# Reshaping a nanobody against a Nocardia carrier domain

An arginine on one helix of the target is met by aromatic, polar and acidic side chains of the starting nanobody. The target is a carrier domain-containing protein from Nocardia terpenica, and the site around this arginine mixes hydrophobic residues with many acidic ones. All structures and effects described here come from computed interfaces and their scores, not from experiments.

Target sequence: MLSRIQLRDIFKVAIRYGVDDSEIGKPLTDDMDLSELGISSLELAEFTVRCEQEAGRELSLDIVMVRRVITVGDLLDLVEEMLVAR

Starting nanobody: QVQLVESGGGLVQSGDSLRLSCTASGRTSILNSVGWYRQAPGKRRELVADIFSNGRINYADSVKGRFTISRDNTKDTVYLQMNSLKPEDTAVYYCNAFSIRGLREYWGKGTQVTVSS

A model of the two together, with the target as the first chain:
């Protein structure tokens, strides 16, 4: 379905209006902390919607899972797990 | 598989301290977070504190400044130091861990903490 490279590209697009210009051109690595990047619930929602559009299905994210997401890598891991889950 | 074993609960007086331990065994390298929840009679289970693999720590507002979570990775053990205990802290304290890979949540059996006035 979606690859991790594709997910990372979707994430970059989703966050570019919500982050400082100084962050947009930098490589995103898995260990980057989402809060330190200034990522808000709006950017995460945008990312989720874009992932759903590209995958052609809804992701059923719940609060227990989402609160455990701290880094870029955590977010990408979560979406990957949800895409294989039914 | 991950198993969590709590220890350190007990009966203490208001103002006392207790230290809880949670030791994880099994595939502990996959865990994204380890922490503590508590449930008092008639209440919902609530987060007390957790620590993430990157070192990030969260505390419930009701325990900030009184409780400290820490981790000893050499022992796969997470501690909750509980100072200035109040009767309102009386609850069963559960260790909790989560792995994003596999979407798995793990719970210990819980340890009772009772704070008398």
């Amino acid at each position: 379905m979606l690859s991790r490279i594709q997910l990372r590209d979707i994430f970059k697009v989703a966050i570019r209006y919500g982050v400082d210009d100084s962050e947009i051109g930098k490589p995103l690595t898995d260990d980057m902390d989402l809060s330190e990047l200034g990522i808000s619930s709006l950017e995460l929602a945008e990312f989720t919607v874009r992932c759903e559009q590209e995958a052609g299905r809804e992701l059923s994210l719940d609060i227990v899972m989402v609160r455990r997401v701290i880094t870029v890598g955590d977010l990408l891991d979560l979406v990957e797990e949800m895409l294989v889950a039914r | 598989q991950v198993q969590l074993v709590e220890s350190g609960g007990g009966l203490v007086q208001s103002g006392d301290s207790l230290r809880l331990s949670c030791t994880a065994s099994g595939r502990t390298s996959i865990l994204n977070s380890v922490g503590w929840y508590r449930q008092a009679p008639g209440k919902r289970r609530e987060l007390v504190a957790d620590i993430f693999s990157n070192g990030r720590i969260n505390y419930a507002d009701s325990v900030k400044g009184r409780f400290t979570i820490s981790r000893d990775n050499t022992k796969d053990t997470v501690y909750l130091q509980m100072n200035s205990l109040k009767p309102e802290d009386t609850a069963v304290y559960y260790c909790n861990a989560f792995s994003i890979r596999g979407l798995r949540e793990y719970w210990g059996k819980g340890t009772q903490v009772t704070v008398s006035s």

Numbering is sequential along each chain, with no antibody scheme. Each round alters the working design, the best nanobody so far.

## Round 1: R101H

R101, in the binder's CDR3, forms salt bridges with target D77, E80 and E81, although the like-charged target R4 is close. With histidine there, predicted binding is much weaker, and the change is dropped. No reliable pose emerges. Shorter and mostly uncharged, histidine probably cannot serve this acidic cluster.

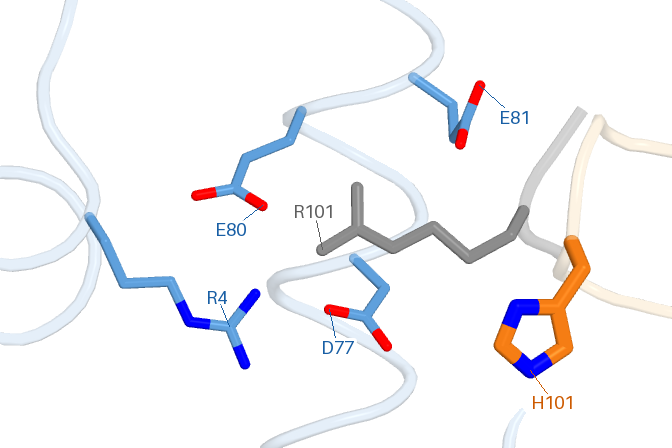
R101H near target R4, D77, E80 and E81, with the old side chain gray, the new one orange and target residues blue. Dashes in these pictures mark polar contacts in a single prediction; some don't hold up in repeat predictions, and the text doesn't count them.

## Round 2: F52L, F98Y and S99A

F52 in CDR2 rests against target R68, the helix arginine, and I70. In CDR3, F98 lies on target M65 and R68, while S99 has no steady partner. The variant is superior by the score and becomes the working design.

L52 keeps only I70, Y98 adds target V64, and A99 stays free. Target R68 trades its bonds to binder N96 and E105 for contacts with N32, S33 and D50. That rearrangement may help, but no single change can take the credit.

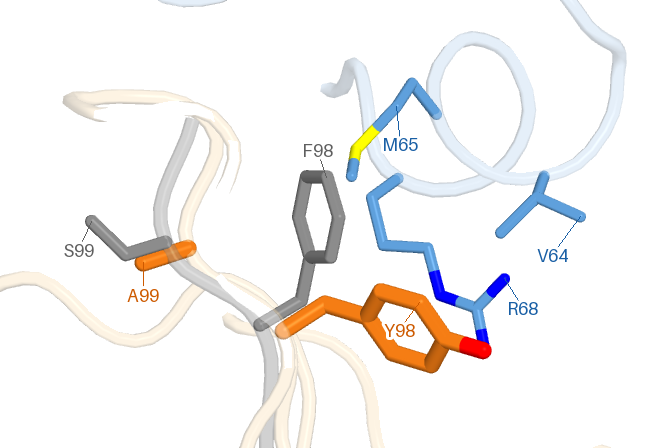
F98Y and S99A with target V64, M65 and R68.

## Round 3: N32G, S33N and L103V

In CDR1, N32 touches target R68 and hydrogen-bonds to D74, while S33 hydrogen-bonds to R68. L103 in CDR3 leans on target E81 and M82. The modelled interaction gets far weaker, so the set is discarded. The binder cannot be placed with confidence. Glycine removes a bonding side chain and valine shortens a packing one, and either could contribute.

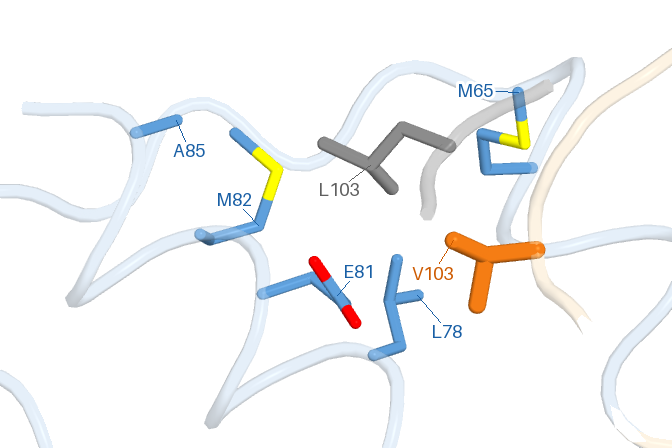
L103V overlaid on the earlier pose, near target M65, L78, E81 and M82.

## Round 4: I100L, R101S and G102N

Binder I100 nestles among target R68, V69, D74, D77 and L78. R101 holds the acidic cluster, and the backbone of G102 hydrogen-bonds to target E81. Predicted affinity is much lower, and none of these changes is kept. The pose is uncertain. Losing the charge at 101 is a plausible cause, as in round 1, though its neighbours may share the blame.

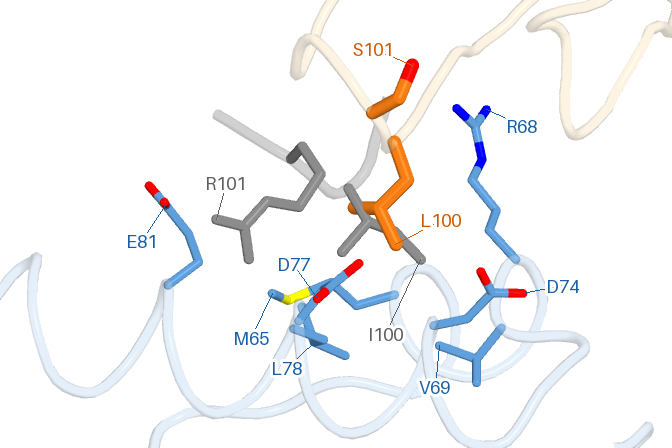
I100L and R101S among target M65, R68, V69, D74, D77, L78 and E81.

## Round 5: S33R

Binder S33 makes a hydrogen bond to target R68. Arginine in its place is predicted to destabilize the complex greatly, so serine stays. No dependable model results, but a bulky cation beside target R67 and R68 would probably bring both crowding and repulsion.

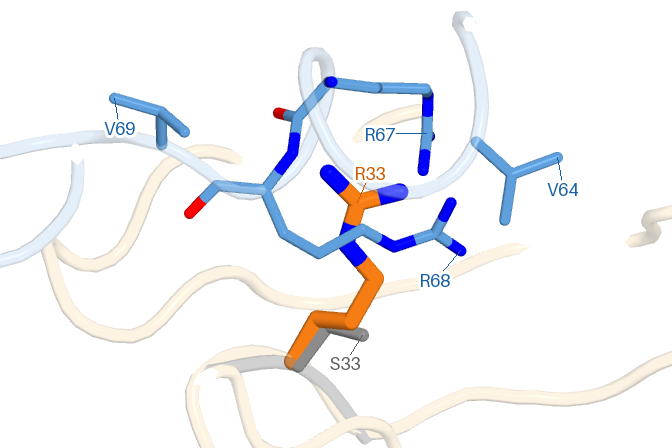
S33R overlaid on the earlier pose, near target V64, R67, R68 and V69.

## Round 6: I100L

This change comes alone, at the isoleucine that contacts target R68, V69, D74, D77 and L78. The variant is inferior by the score and is set aside. L100 gains target M65 but loses D77 and L78, and binder Y98 loses M65. Leucine branches one carbon farther from the backbone, which seems to fit this surface less well despite its equal size.

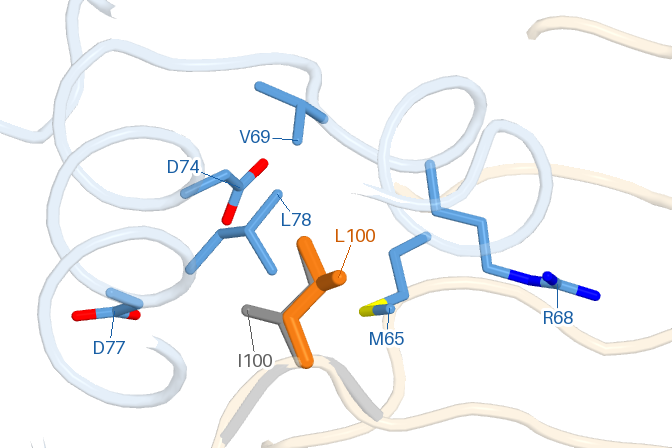
I100L with target M65, R68, V69, D74, D77 and L78.

## Round 7: N54L

N54 in CDR2 now touches only target I70. With leucine, predicted binding is stronger, and the change joins the working design. L54 spreads across target D33, I70 and T71. Binder S53 and R56 also settle against I70, and S53 gains a hydrogen bond to target D74. Fuller nonpolar cover of this target loop likely outweighs a few contacts lost at V64 and R68.

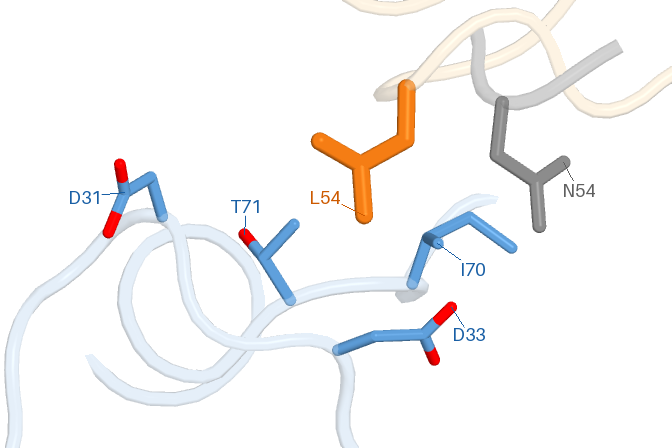
N54L beside target D31, D33, I70 and T71.

## Round 8: E105K

In the current model, E105 of CDR3 again forms a salt bridge with target R68. Reversing its charge leaves predicted affinity far lower, and the glutamate is retained. The complex has no convincing arrangement, probably because an attraction to R68 has become a repulsion.

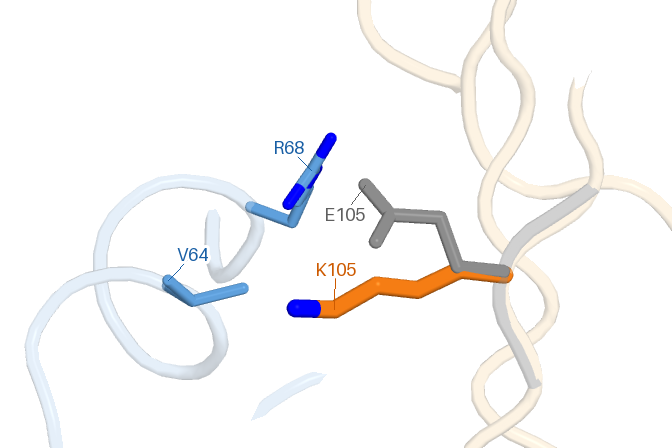
E105K overlaid on the earlier pose, near target V64 and R68.

## Round 9: I100R

Binder I100 now sits against target D74, D77 and L78. The arginine variant is greatly inferior by the score and is rejected. It yields no trustworthy pose. The nearby aspartates might seem to invite a cation, but together with round 6 this suggests that a compact, well-fitted shape matters more here.

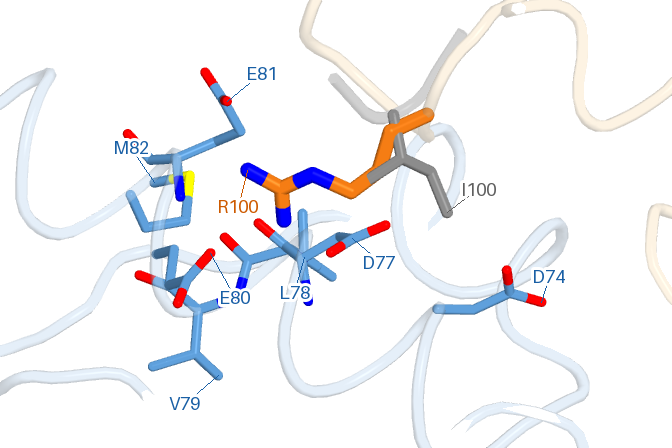
I100R overlaid on the earlier pose, near target D74, D77, L78 and E81.

## Round 10: L103E

Binder L103 lies along the side chain of target E81. With glutamate, the modelled interaction gets much weaker, so leucine remains. Where the binder sits becomes unclear. The likely trouble is a negative charge placed against another, at the cost of nonpolar packing.

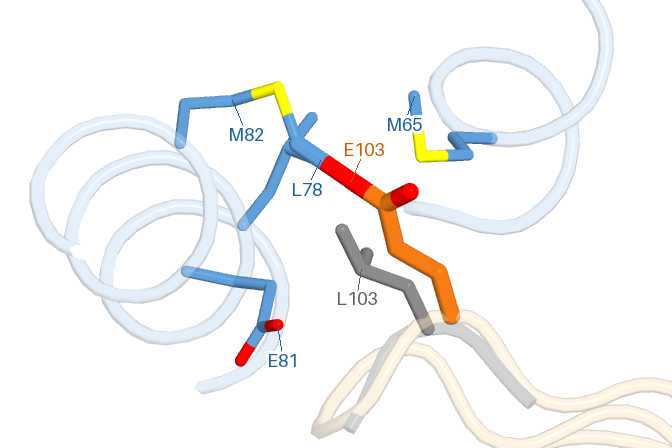
L103E with target M65, L78, E81 and M82.

## Round 11: D50H, L54V and Y98M

Binder D50 forms a salt bridge with target R67, L54 covers target D33, I70 and T71, and Y98 rests on target R68. Together the changes are predicted to destabilize the complex severely, and all are abandoned. No pose is credible. Removing the acid that pairs with R67 is one suspect, but the three effects cannot be separated.

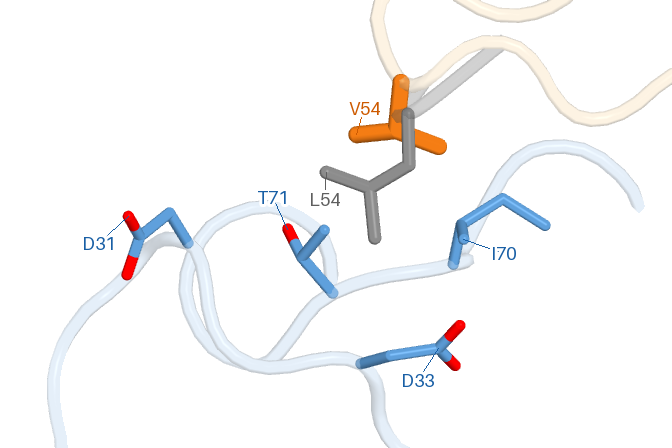
L54V overlaid on the earlier pose, near target D31, D33, I70 and T71.

## Round 12: N32G, N96H and Y98A

Binder N32 hydrogen-bonds to target D74, while N96 hydrogen-bonds to target R68 and Y98 presses against it. Predicted binding is far weaker, and the working design stands. The nanobody adopts a different pose, with A98 on target D62, G32 grazing D62 and H96 just brushing V64. Losing several anchors at once may let it slip.

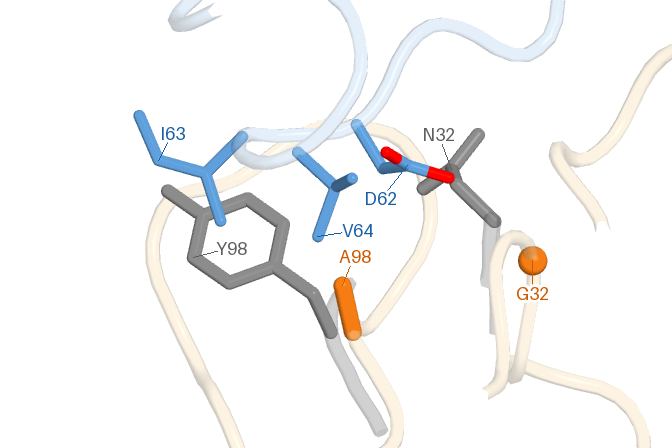
Y98A and N32G near target D62, I63 and V64, with the old binder overlaid on the new pose.

## Round 13: L54R

Binder L54 spans target D33, I70 and T71. Arginine leaves predicted affinity about the same, so leucine is kept. R54 still lies on I70 and T71 and adds a hydrogen bond to the backbone of target D31. Its long hydrocarbon stem can probably stand in for leucine. Elsewhere, gains in packing accompany the loss of the bonds from binder N96 and E105 to target R68.

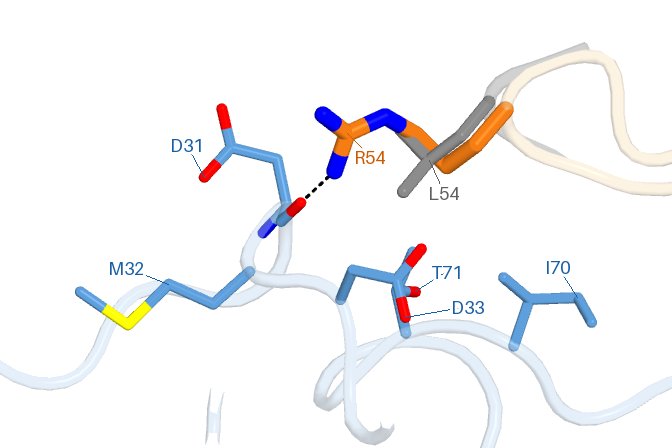
L54R with target D31, M32, D33, I70 and T71.

## Round 14: S33A, L52M and L54F

Binder S33 only skims target R68 at this stage, L52 touches target I70, and L54 covers I70 and the nearby D33 and T71. The modelled interaction gets much weaker, and the trio goes no further. Without a settled pose, the cause stays open: the longer CDR2 side chains may crowd the target loop, or the serine hydroxyl may be missed.

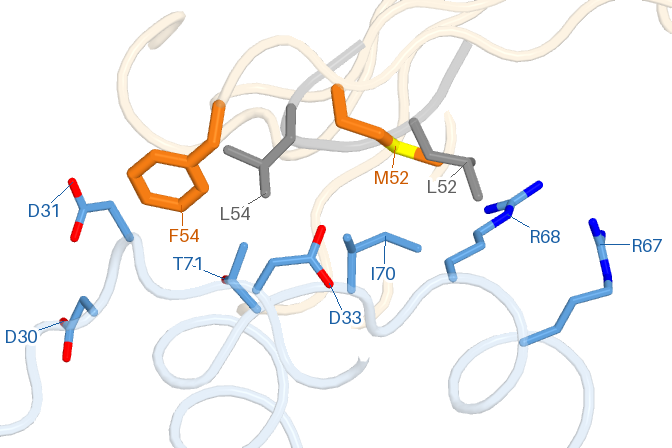
L54F and L52M near target D31, D33, R68, I70 and T71.

## Round 15: Y98A

Binder Y98, whose one steady partner is target R68, is now changed by itself. Alanine is predicted to stabilize the complex, and it enters the working design. A98 contacts both target M65 and R68. Binder I100 gains the same partners, and L103 reaches target M82.

Removing the ring apparently lets CDR3 lie closer to the target. The loss in round 12 therefore probably arose from N32G, N96H or the combination, which shows how a group of changes can hide a useful one.

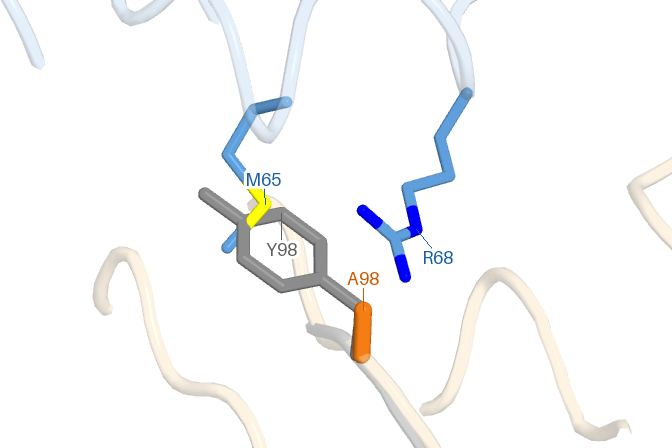
Y98A beside target M65 and R68.

## Round 16: R56P

R56 in CDR2 forms a salt bridge with target D33, hydrogen-bonds to S35 and touches I70. With proline, predicted affinity is much lower, so arginine stays. P56 keeps only I70, while binder S53 loses target I70 and D74, and L54 loses D33. Proline cannot make arginine's polar bonds and may also distort the loop.

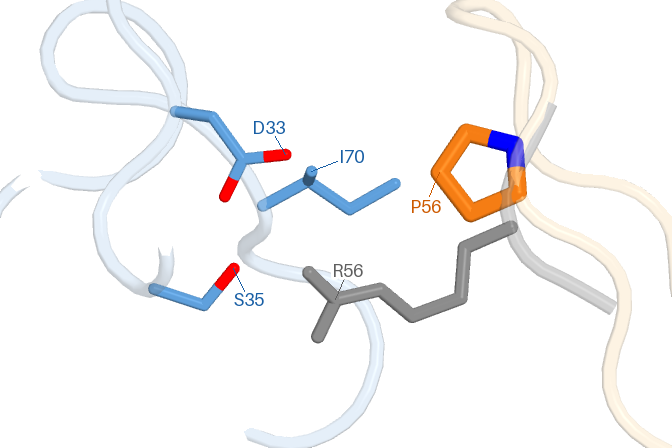
R56P with target D33, S35 and I70.

## Round 17: S33L

Binder S33 is once more hydrogen-bonded to target R68. Leucine proves far inferior by the score and is not adopted. The prediction finds no firm placement. Since charged arginine and neutral leucine both do badly here, the position probably needs a small side chain, perhaps with its hydroxyl.

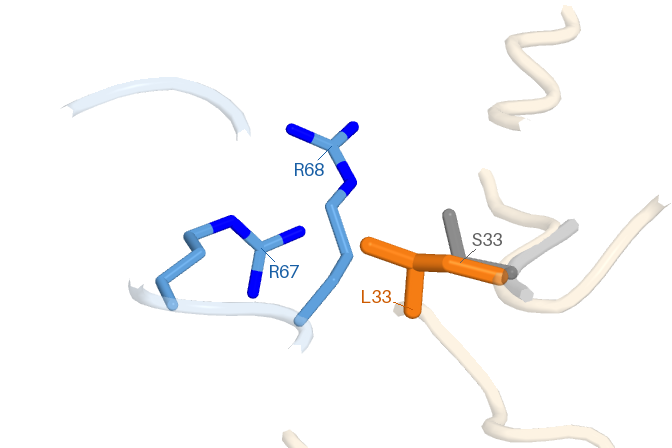
S33L overlaid on the earlier pose, near target R67 and R68.

## Round 18: A99S

Binder A99 makes only glancing contact with target M65. Restoring serine leaves predicted binding essentially unchanged, and alanine is kept. S99 is just as peripheral, which suggests that S99A contributed little in round 2.

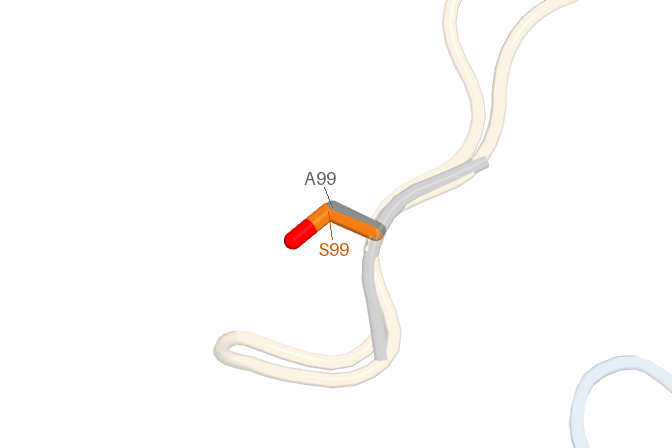
A99S, with no target residue close enough to be drawn.

## What this target asks of a binder

The best design is that of round 15, which differs from the start by F52L, N54L, F98A and S99A. Its predicted binding is much stronger than the starting nanobody's, though its modelled interface is only moderately confident.

Final nanobody: QVQLVESGGGLVQSGDSLRLSCTASGRTSILNSVGWYRQAPGKRRELVADILSLGRINYADSVKGRFTISRDNTKDTVYLQMNSLKPEDTAVYYCNAAAIRGLREYWGKGTQVTVSS

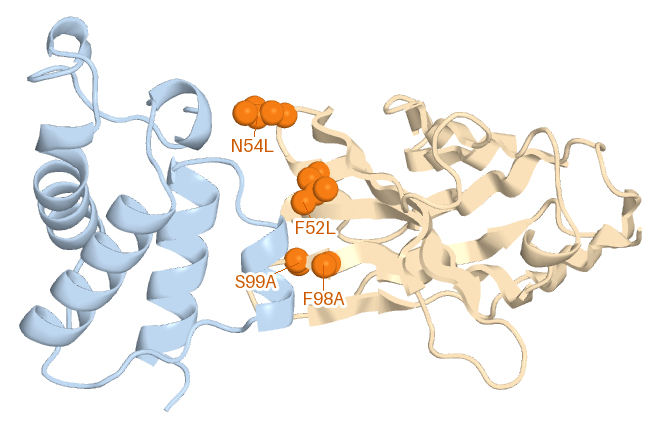
The final complex, with the target pale blue, the binder pale orange and side chains that differ from the start as orange spheres.

The predictions favor matched charges across the site: binder R101 at target D77 and E80, R56 at D33, E105 at R68 and D50 at R67, although position 50 was never changed alone. They also favor a small polar serine at binder position 33, facing target R68. Binder N32 and S53 supply hydrogen bonds to target D74, and N96 supplies another to R68.

For packing, the models prefer alanine to tyrosine at binder position 98, with I100 and L103 covering target M65, L78 and M82. Target I70 is well served by L52 together with leucine or arginine at 54. Position 99 accepts alanine or serine.

The changes to avoid, by these predictions, are bulk at 33, proline at 56, leucine or arginine at 100, loss of the arginine at 101, an acid at 103 and a positive charge at 105.